Client: The target is 50S ribosomal protein L7ae from Bacillota, with this sequence: MHRLKTNSKVIGMKQTLKALENQDVKVLYVAKDAQSKVTIKAIELAKSQQIPVVYINTMVELGSVCDVEVKTATAALIK

The starting minibinder is: MNADQMETILAVFDFFMPLVGVSSNPDDAFDNIMNFLPTIEKEAGDIIRDIERAYLRARRRGASKKRKRRILKRGLRRLKRRFERLLAQ

Predicted complex (target, then binder):
């Protein structure tokens, strides 16, 4: 059985925060080299909802894993 | 840990696998993985310690990036198999 039966994902701070506010998130991914003032609200919301926060060293790496060509500060796996 | 939580953990392992390949320095991927692993200490602490021990030994000996990535990928496969078995219960 192929494991690419997908849970949806959102990429980028705007979509990630919207998903967190709707309590739709299973996992939050955060790049460590993003400015904390940009990511702090997402991290706080995820912690308050007991959602795992997974840190990735750089925005370039997070973007690459998400198959986007731009630096990515946050991404989220959606319920 | 319930089944939904185990499925979420499996998704994180599937995310980490390509991360090991795209990281220019596997030490960064190792750090990212180790920062996550306290979340699963009860379910897989033995595997976590094996991965950490093998990786740090290899790093101390000046192992190649290829060898370092192999250690991480092998460890992630062991973790994934452990959780797949737990979920099948």

Consultant: All the structures and binding outcomes here are computational predictions, and none has been measured.

Client: What do S24P, D28S and K42A do to the starting binder?

Consultant: Predicted binding is much stronger, and this design becomes the parent for further edits. The binder's Asp28 hydrogen-bonds to target Asn57 but lies near another negative charge, target Glu61. Ser28 hydrogen-bonds to both, plausibly replacing repulsion with attraction. In the binder's loop, Pro24 rests against Glu61, which Ser24 only grazes, while position 42 has no lasting contact either way. The edits come together, so none can take sole credit.

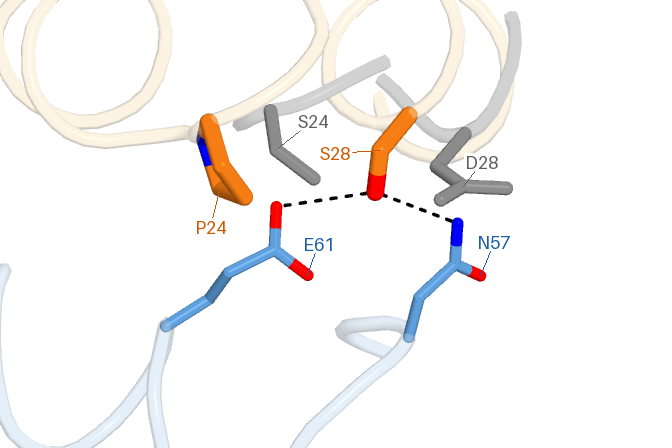
D28S and S24P beside target Asn57 and Glu61, with old side chains gray, new ones orange and target residues blue. The close-ups each come from a single predicted structure, whose polar contacts are dashed; the text counts only contacts that most of the models share.

Client: What about V22E, S23Y and D31E?

Consultant: Predicted affinity falls sharply, so the parent stays. Binder Val22 lies against target Ser64, a contact Glu22 loses. Tyr23 leans on target Glu61 and Ser64 but gives up serine's hydrogen bond to Glu61. Position 31 only brushes target Asn57 with either acid. The losses at 22 and 23 are the likelier causes.

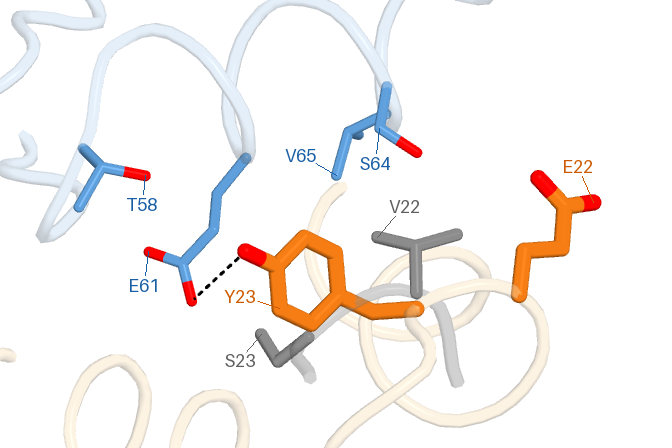
S23Y and V22E near target Thr58, Glu61, Ser64 and Val65.

Client: And P18V alone?

Consultant: This design is predicted to bind more tightly and becomes the parent. Pro18, in the binder's first helix, hardly reaches target Val65. Val18 settles against it, and binder Val22 now meets it too. Better cover of this hydrophobic side chain probably helps, and removing a proline may also steady the helix.

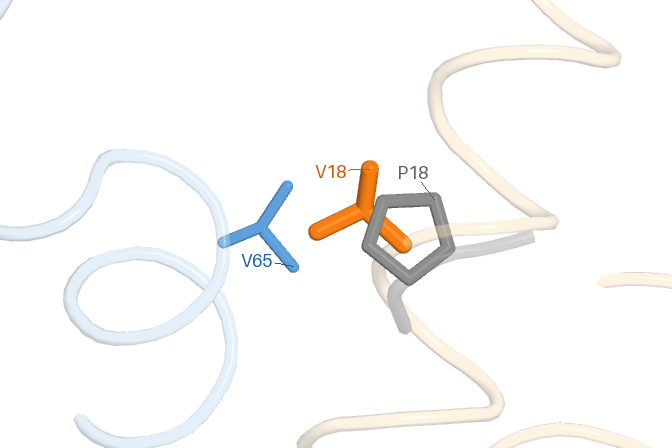
P18V beside target Val65.

Client: How do A11W, V22L and N32L fare?

Consultant: Predicted binding is far weaker, and the edits are dropped. The design has no reliable placement on the target, so its contacts cannot be read. In the parent, Ala11 skims target Asn7, Tyr29 and Leu77, Val22 meets target Ser64 and Val65, and Asn32 hydrogen-bonds to target Asn57. Extra bulk may crowd the first two sites, and a leucine side chain cannot hydrogen-bond, but the cause remains uncertain.

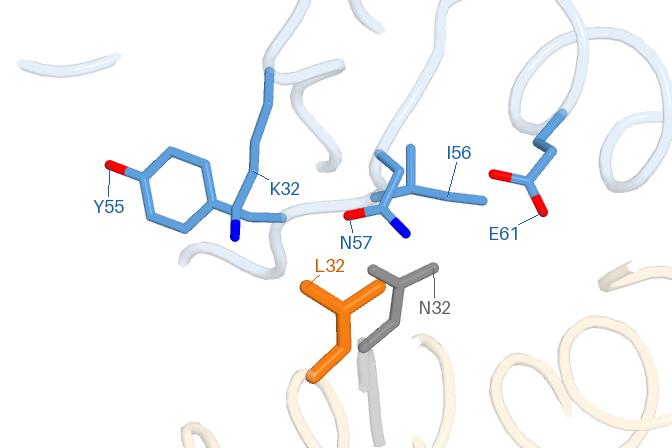
N32L with target Tyr55, Ile56, Asn57 and Glu61.

Client: What happens with F15N?

Consultant: Predicted affinity is about the same, and the parent keeps Phe15. That ring, on the first helix, sits among target Tyr29, Ile56, Leu62 and Val65. Asn15 retains contact with Tyr29 and Val65 and adds a hydrogen bond to Tyr29. Elsewhere, binder Val22 leaves Val65, while binder Asn32 gains a hydrogen bond to the backbone of target Tyr55. The new polar contacts may offset the lost hydrophobic ones.

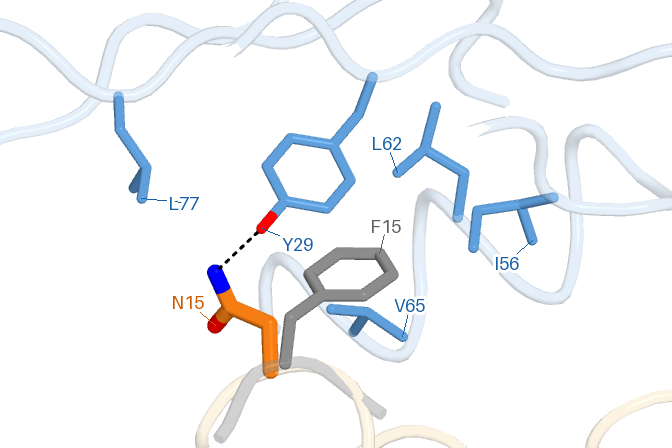
F15N among target Tyr29, Ile56, Leu62, Val65 and Leu77.

Client: What does S23N do?

Consultant: It leaves predicted binding essentially unchanged and is not kept. Serine and asparagine both hydrogen-bond to target Glu61 from this loop position. Binder Ser28 and Asn32 lose hydrogen bonds to target Asn57, but Asn32 gains one to Glu61 and binder Phe16 reaches target Ile56. The exchange appears roughly even.

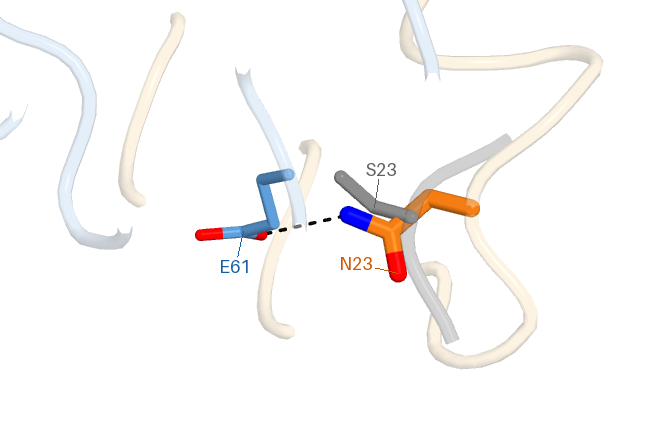
S23N beside target Glu61.

Client: And A29S?

Consultant: Predicted affinity holds level, so the parent stands. Ala29, in the binder's second helix, only grazes target Glu61, and Ser29 has no persistent target contact. The added hydroxyl seems to find no partner across the interface.

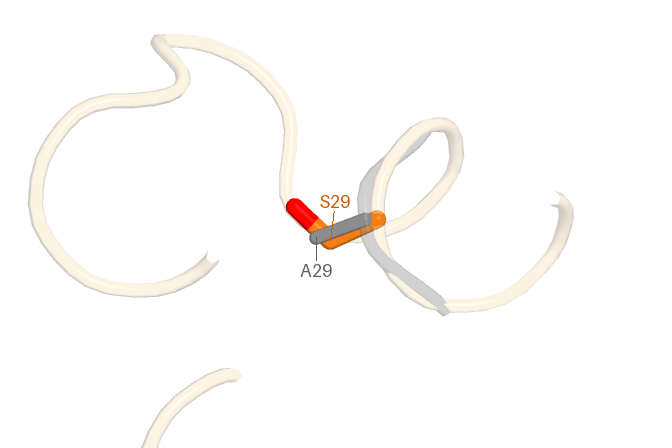
A29S, with no target residue close enough to be drawn.

Client: How does F15W compare with the parent?

Consultant: It is predicted to bind more weakly, so Phe15 stays. Tryptophan still meets target Tyr29, Leu62 and Val65 and extends to Cys66, but it loses Ile56. Binder Asn32 also loses a hydrogen bond to target Asn57. The larger ring may sit less comfortably in this patch and shift the neighboring contacts.

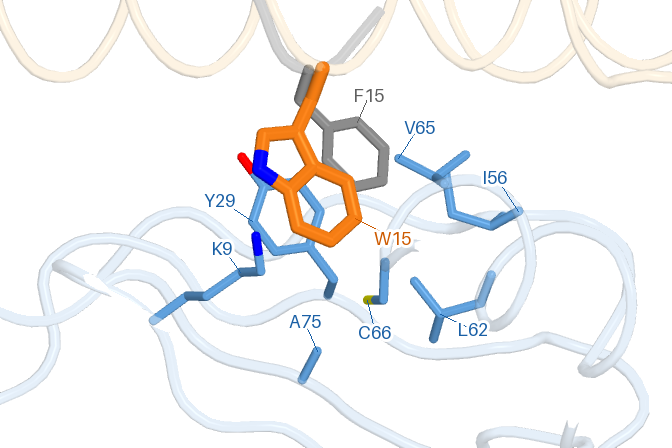
F15W among target Tyr29, Ile56, Leu62, Val65 and Cys66.

Client: What about L19M, S28H and N32V together?

Consultant: Predicted affinity is lower, and the design is set aside. Met19 keeps leucine's contacts with target Ile56 and Val65. His28 hydrogen-bonds to target Asn57 but lacks serine's bond to target Glu61. Val32 lies against target Tyr55 and Ile56 without asparagine's bonds to Asn57. Although binder Pro24 gains contact with Glu61, the missing hydrogen bonds probably matter more.

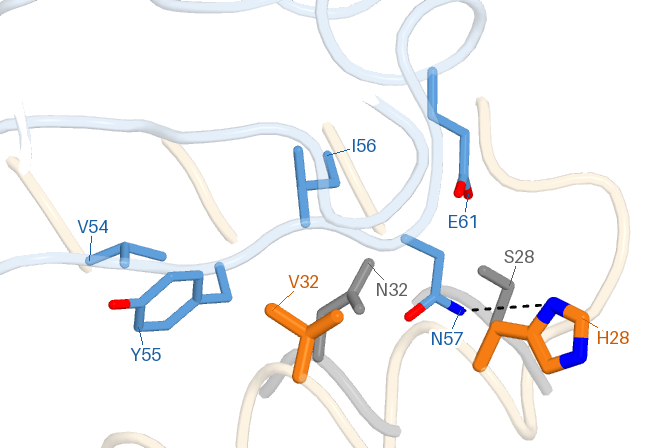
N32V and S28H near target Tyr55, Ile56, Asn57 and Glu61.

Client: And V12W, F15V and V22F?

Consultant: Predicted affinity drops steeply, and the parent is retained. No dependable bound arrangement emerges, so only the old contacts offer clues. Binder Val12 fits against target Val27 and Val54, and binder Val22 against target Ser64 and Val65. Large rings may not fit at those sites, while Val15 would fill less of the space beside target Tyr29 and Leu62. These effects cannot be separated.

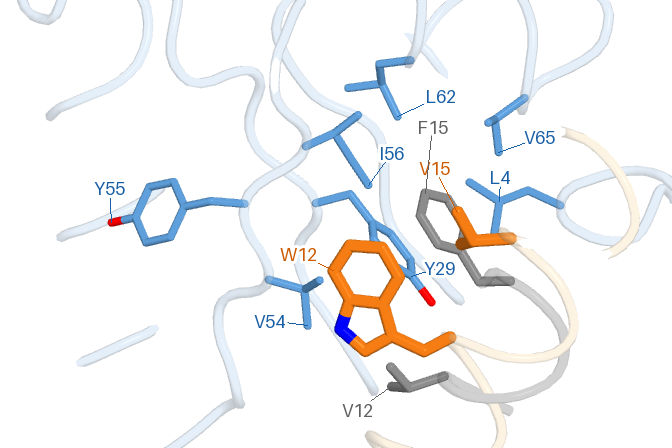
F15V and V12W with target Tyr29, Val54, Ile56, Leu62 and Val65.

Client: What does F16I do by itself?

Consultant: Predicted binding is weaker, so the parent keeps Phe16. Its ring reaches from the first helix to Val54 on a target strand, whereas Ile16 makes no stable contact. Binder Leu19 gains contact with target Glu61, but binder Asn32 loses its hold on target Ile56 and Asn57. Isoleucine is also hydrophobic, which suggests that reach and shape matter here.

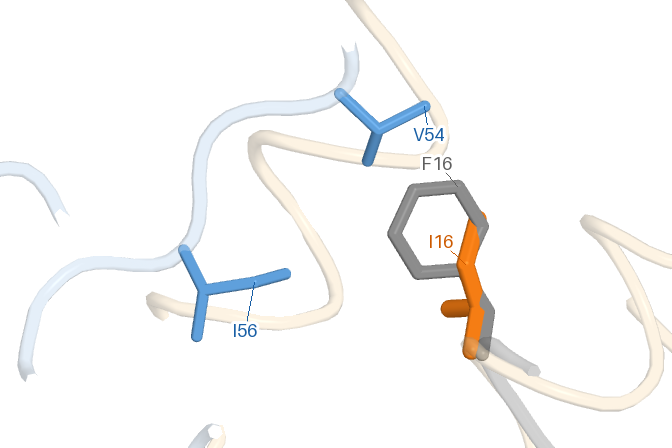
F16I beside target Val54 and Ile56.

Client: How about S28N, D31L and N32Y?

Consultant: This design is predicted to bind much more weakly and is dropped. Ser28's hydrogen bonds to target Asn57 and Glu61 vanish, leaving Asn28 just brushing Glu61. Leu31 loses aspartate's marginal contact with Asn57. Tyr32 actually touches more of the target than asparagine does, hydrogen-bonding to Glu61 and the Asn57 backbone. The loss at 28 may outweigh that, and the bulky tyrosine could itself contribute to it.

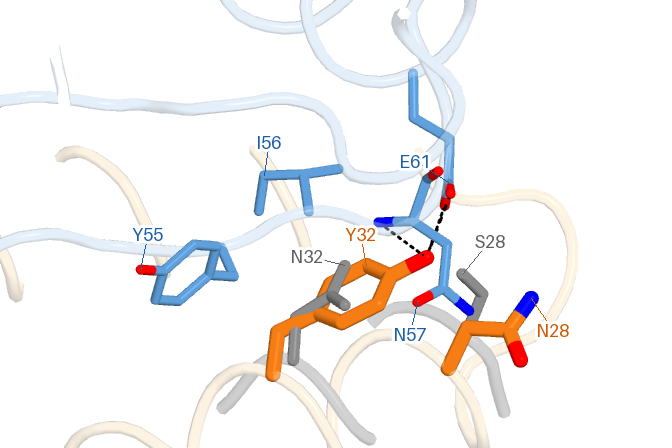
N32Y and S28N near target Tyr55, Ile56, Asn57 and Glu61.

Client: What comes of F16Y, L19F and A29V?

Consultant: Predicted affinity is far lower, so none is carried forward. Tyr16 still meets target Val54, Phe19 adds target Glu61 to leucine's contacts with Ile56 and Val65, and Val29 only skims target Asn57. The losses lie elsewhere: binder Ser28 no longer bonds to Glu61, and binder Asn32 leaves Ile56 and the Asn57 backbone. The larger side chains may be nudging the second helix out of position.

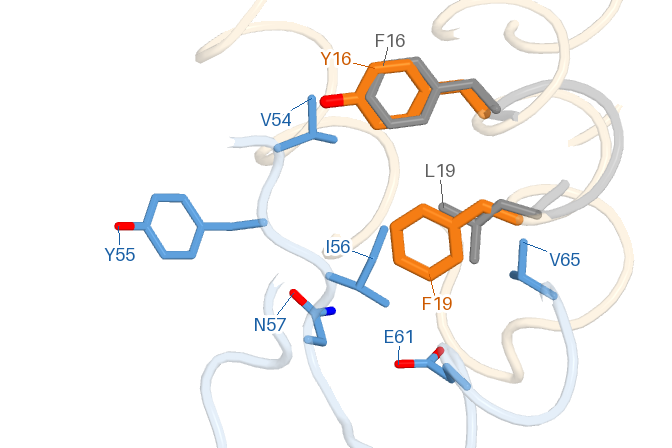
L19F and F16Y with target Val54, Ile56, Asn57, Glu61 and Val65.

Client: And N32S on its own?

Consultant: Predicted affinity rises, making this design the parent. Like asparagine, Ser32 rests on target Ile56 and hydrogen-bonds to the backbone of target Asn57, though it gives up the other bond to that residue. Binder Leu19 and Ser23 now press against target Glu61. The smaller side chain may let the surfaces settle closer, which could be worth more than the lost bond.

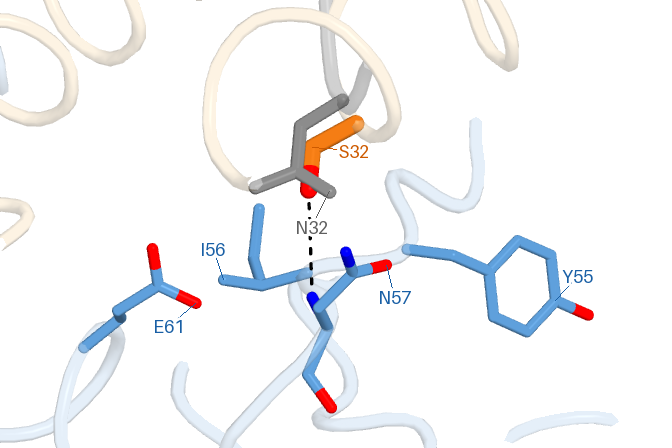
N32S beside target Tyr55, Ile56, Asn57 and Glu61.

Client: What about A11L, F16Y and S23N?

Consultant: Predicted binding is weaker, and the parent stays. Leu11 reaches target Lys26 and Leu77, where alanine makes little contact, and binder Thr8 also meets Lys26. Tyr16 keeps target Val54, and Asn23 keeps the hydrogen bond to target Glu61. However, binder Leu19 and Ser32 both lose target Ile56, and Leu19 leaves Glu61. Contact gained at the edge may come at the center's expense.

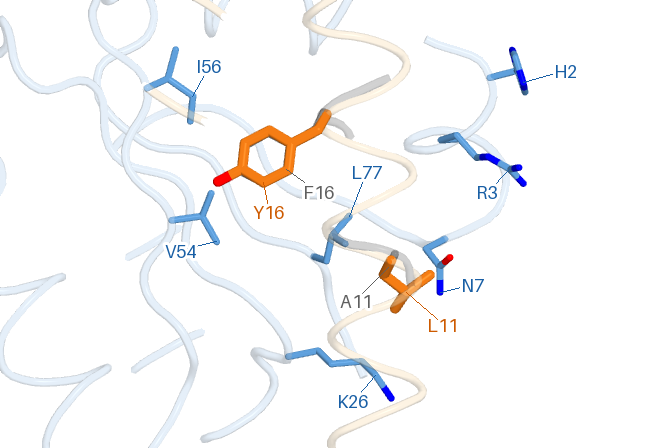
A11L and F16Y near target Lys26, Val54, Ile56 and Leu77.

Client: What does M17F change?

Consultant: Predicted affinity is much the same, and the edit is not kept. Although position 17 is on the binder's first helix, neither methionine nor phenylalanine stays in contact with the target, which probably explains the indifference.

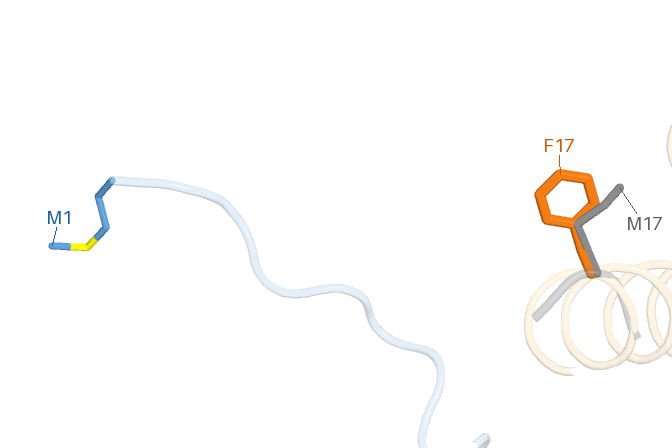
M17F with target Met1.

Client: Which design is best overall?

Consultant: The one carrying P18V, S24P, D28S, N32S and K42A. It is predicted to bind far more tightly than the start, with a confidently modelled interface. Its sequence is: MNADQMETILAVFDFFMVLVGVSPNPDSAFDSIMNFLPTIEAEAGDIIRDIERAYLRARRRGASKKRKRRILKRGLRRLKRRFERLLAQ

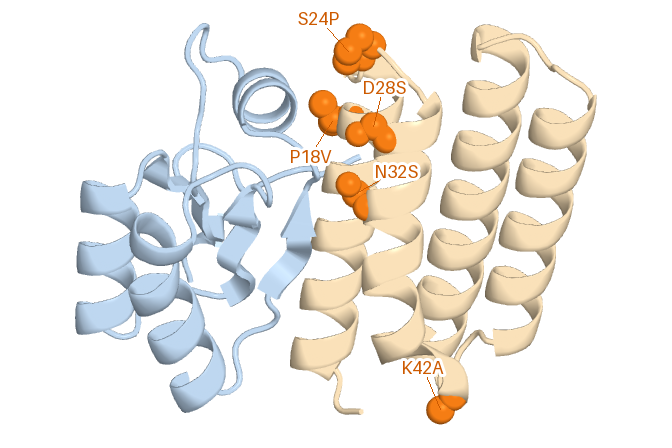
The whole final complex, with the target pale blue, the binder pale orange and side chains that differ from the start as orange spheres.

Client: So what does this target want from a binder?

Consultant: The predictions favor a fitted hydrophobic face beside a group of small polar side chains. On the hydrophobic face, binder Val12, Phe16 and Phe36 gather around target Val54, with Val12 also meeting target Val27. Binder Phe15 and Leu19 bridge target Ile56 and Val65, while binder Val18 and Val22 cover the target helix around Val65. Phenylalanine is favored over isoleucine at 16 and over tryptophan at 15, although asparagine is tolerated at 15.

On the polar side, they favor serines at binder positions 23, 28 and 32, hydrogen-bonding to target Glu61 and Asn57, with asparagine a comparable option at 23. They argue against acidic side chains near Glu61 and extra bulk at 12, 19, 22, 28 or 32, though those warnings rest on combined edits. The single edits at 17 and 29, which have little target contact, leave predicted binding about where it is.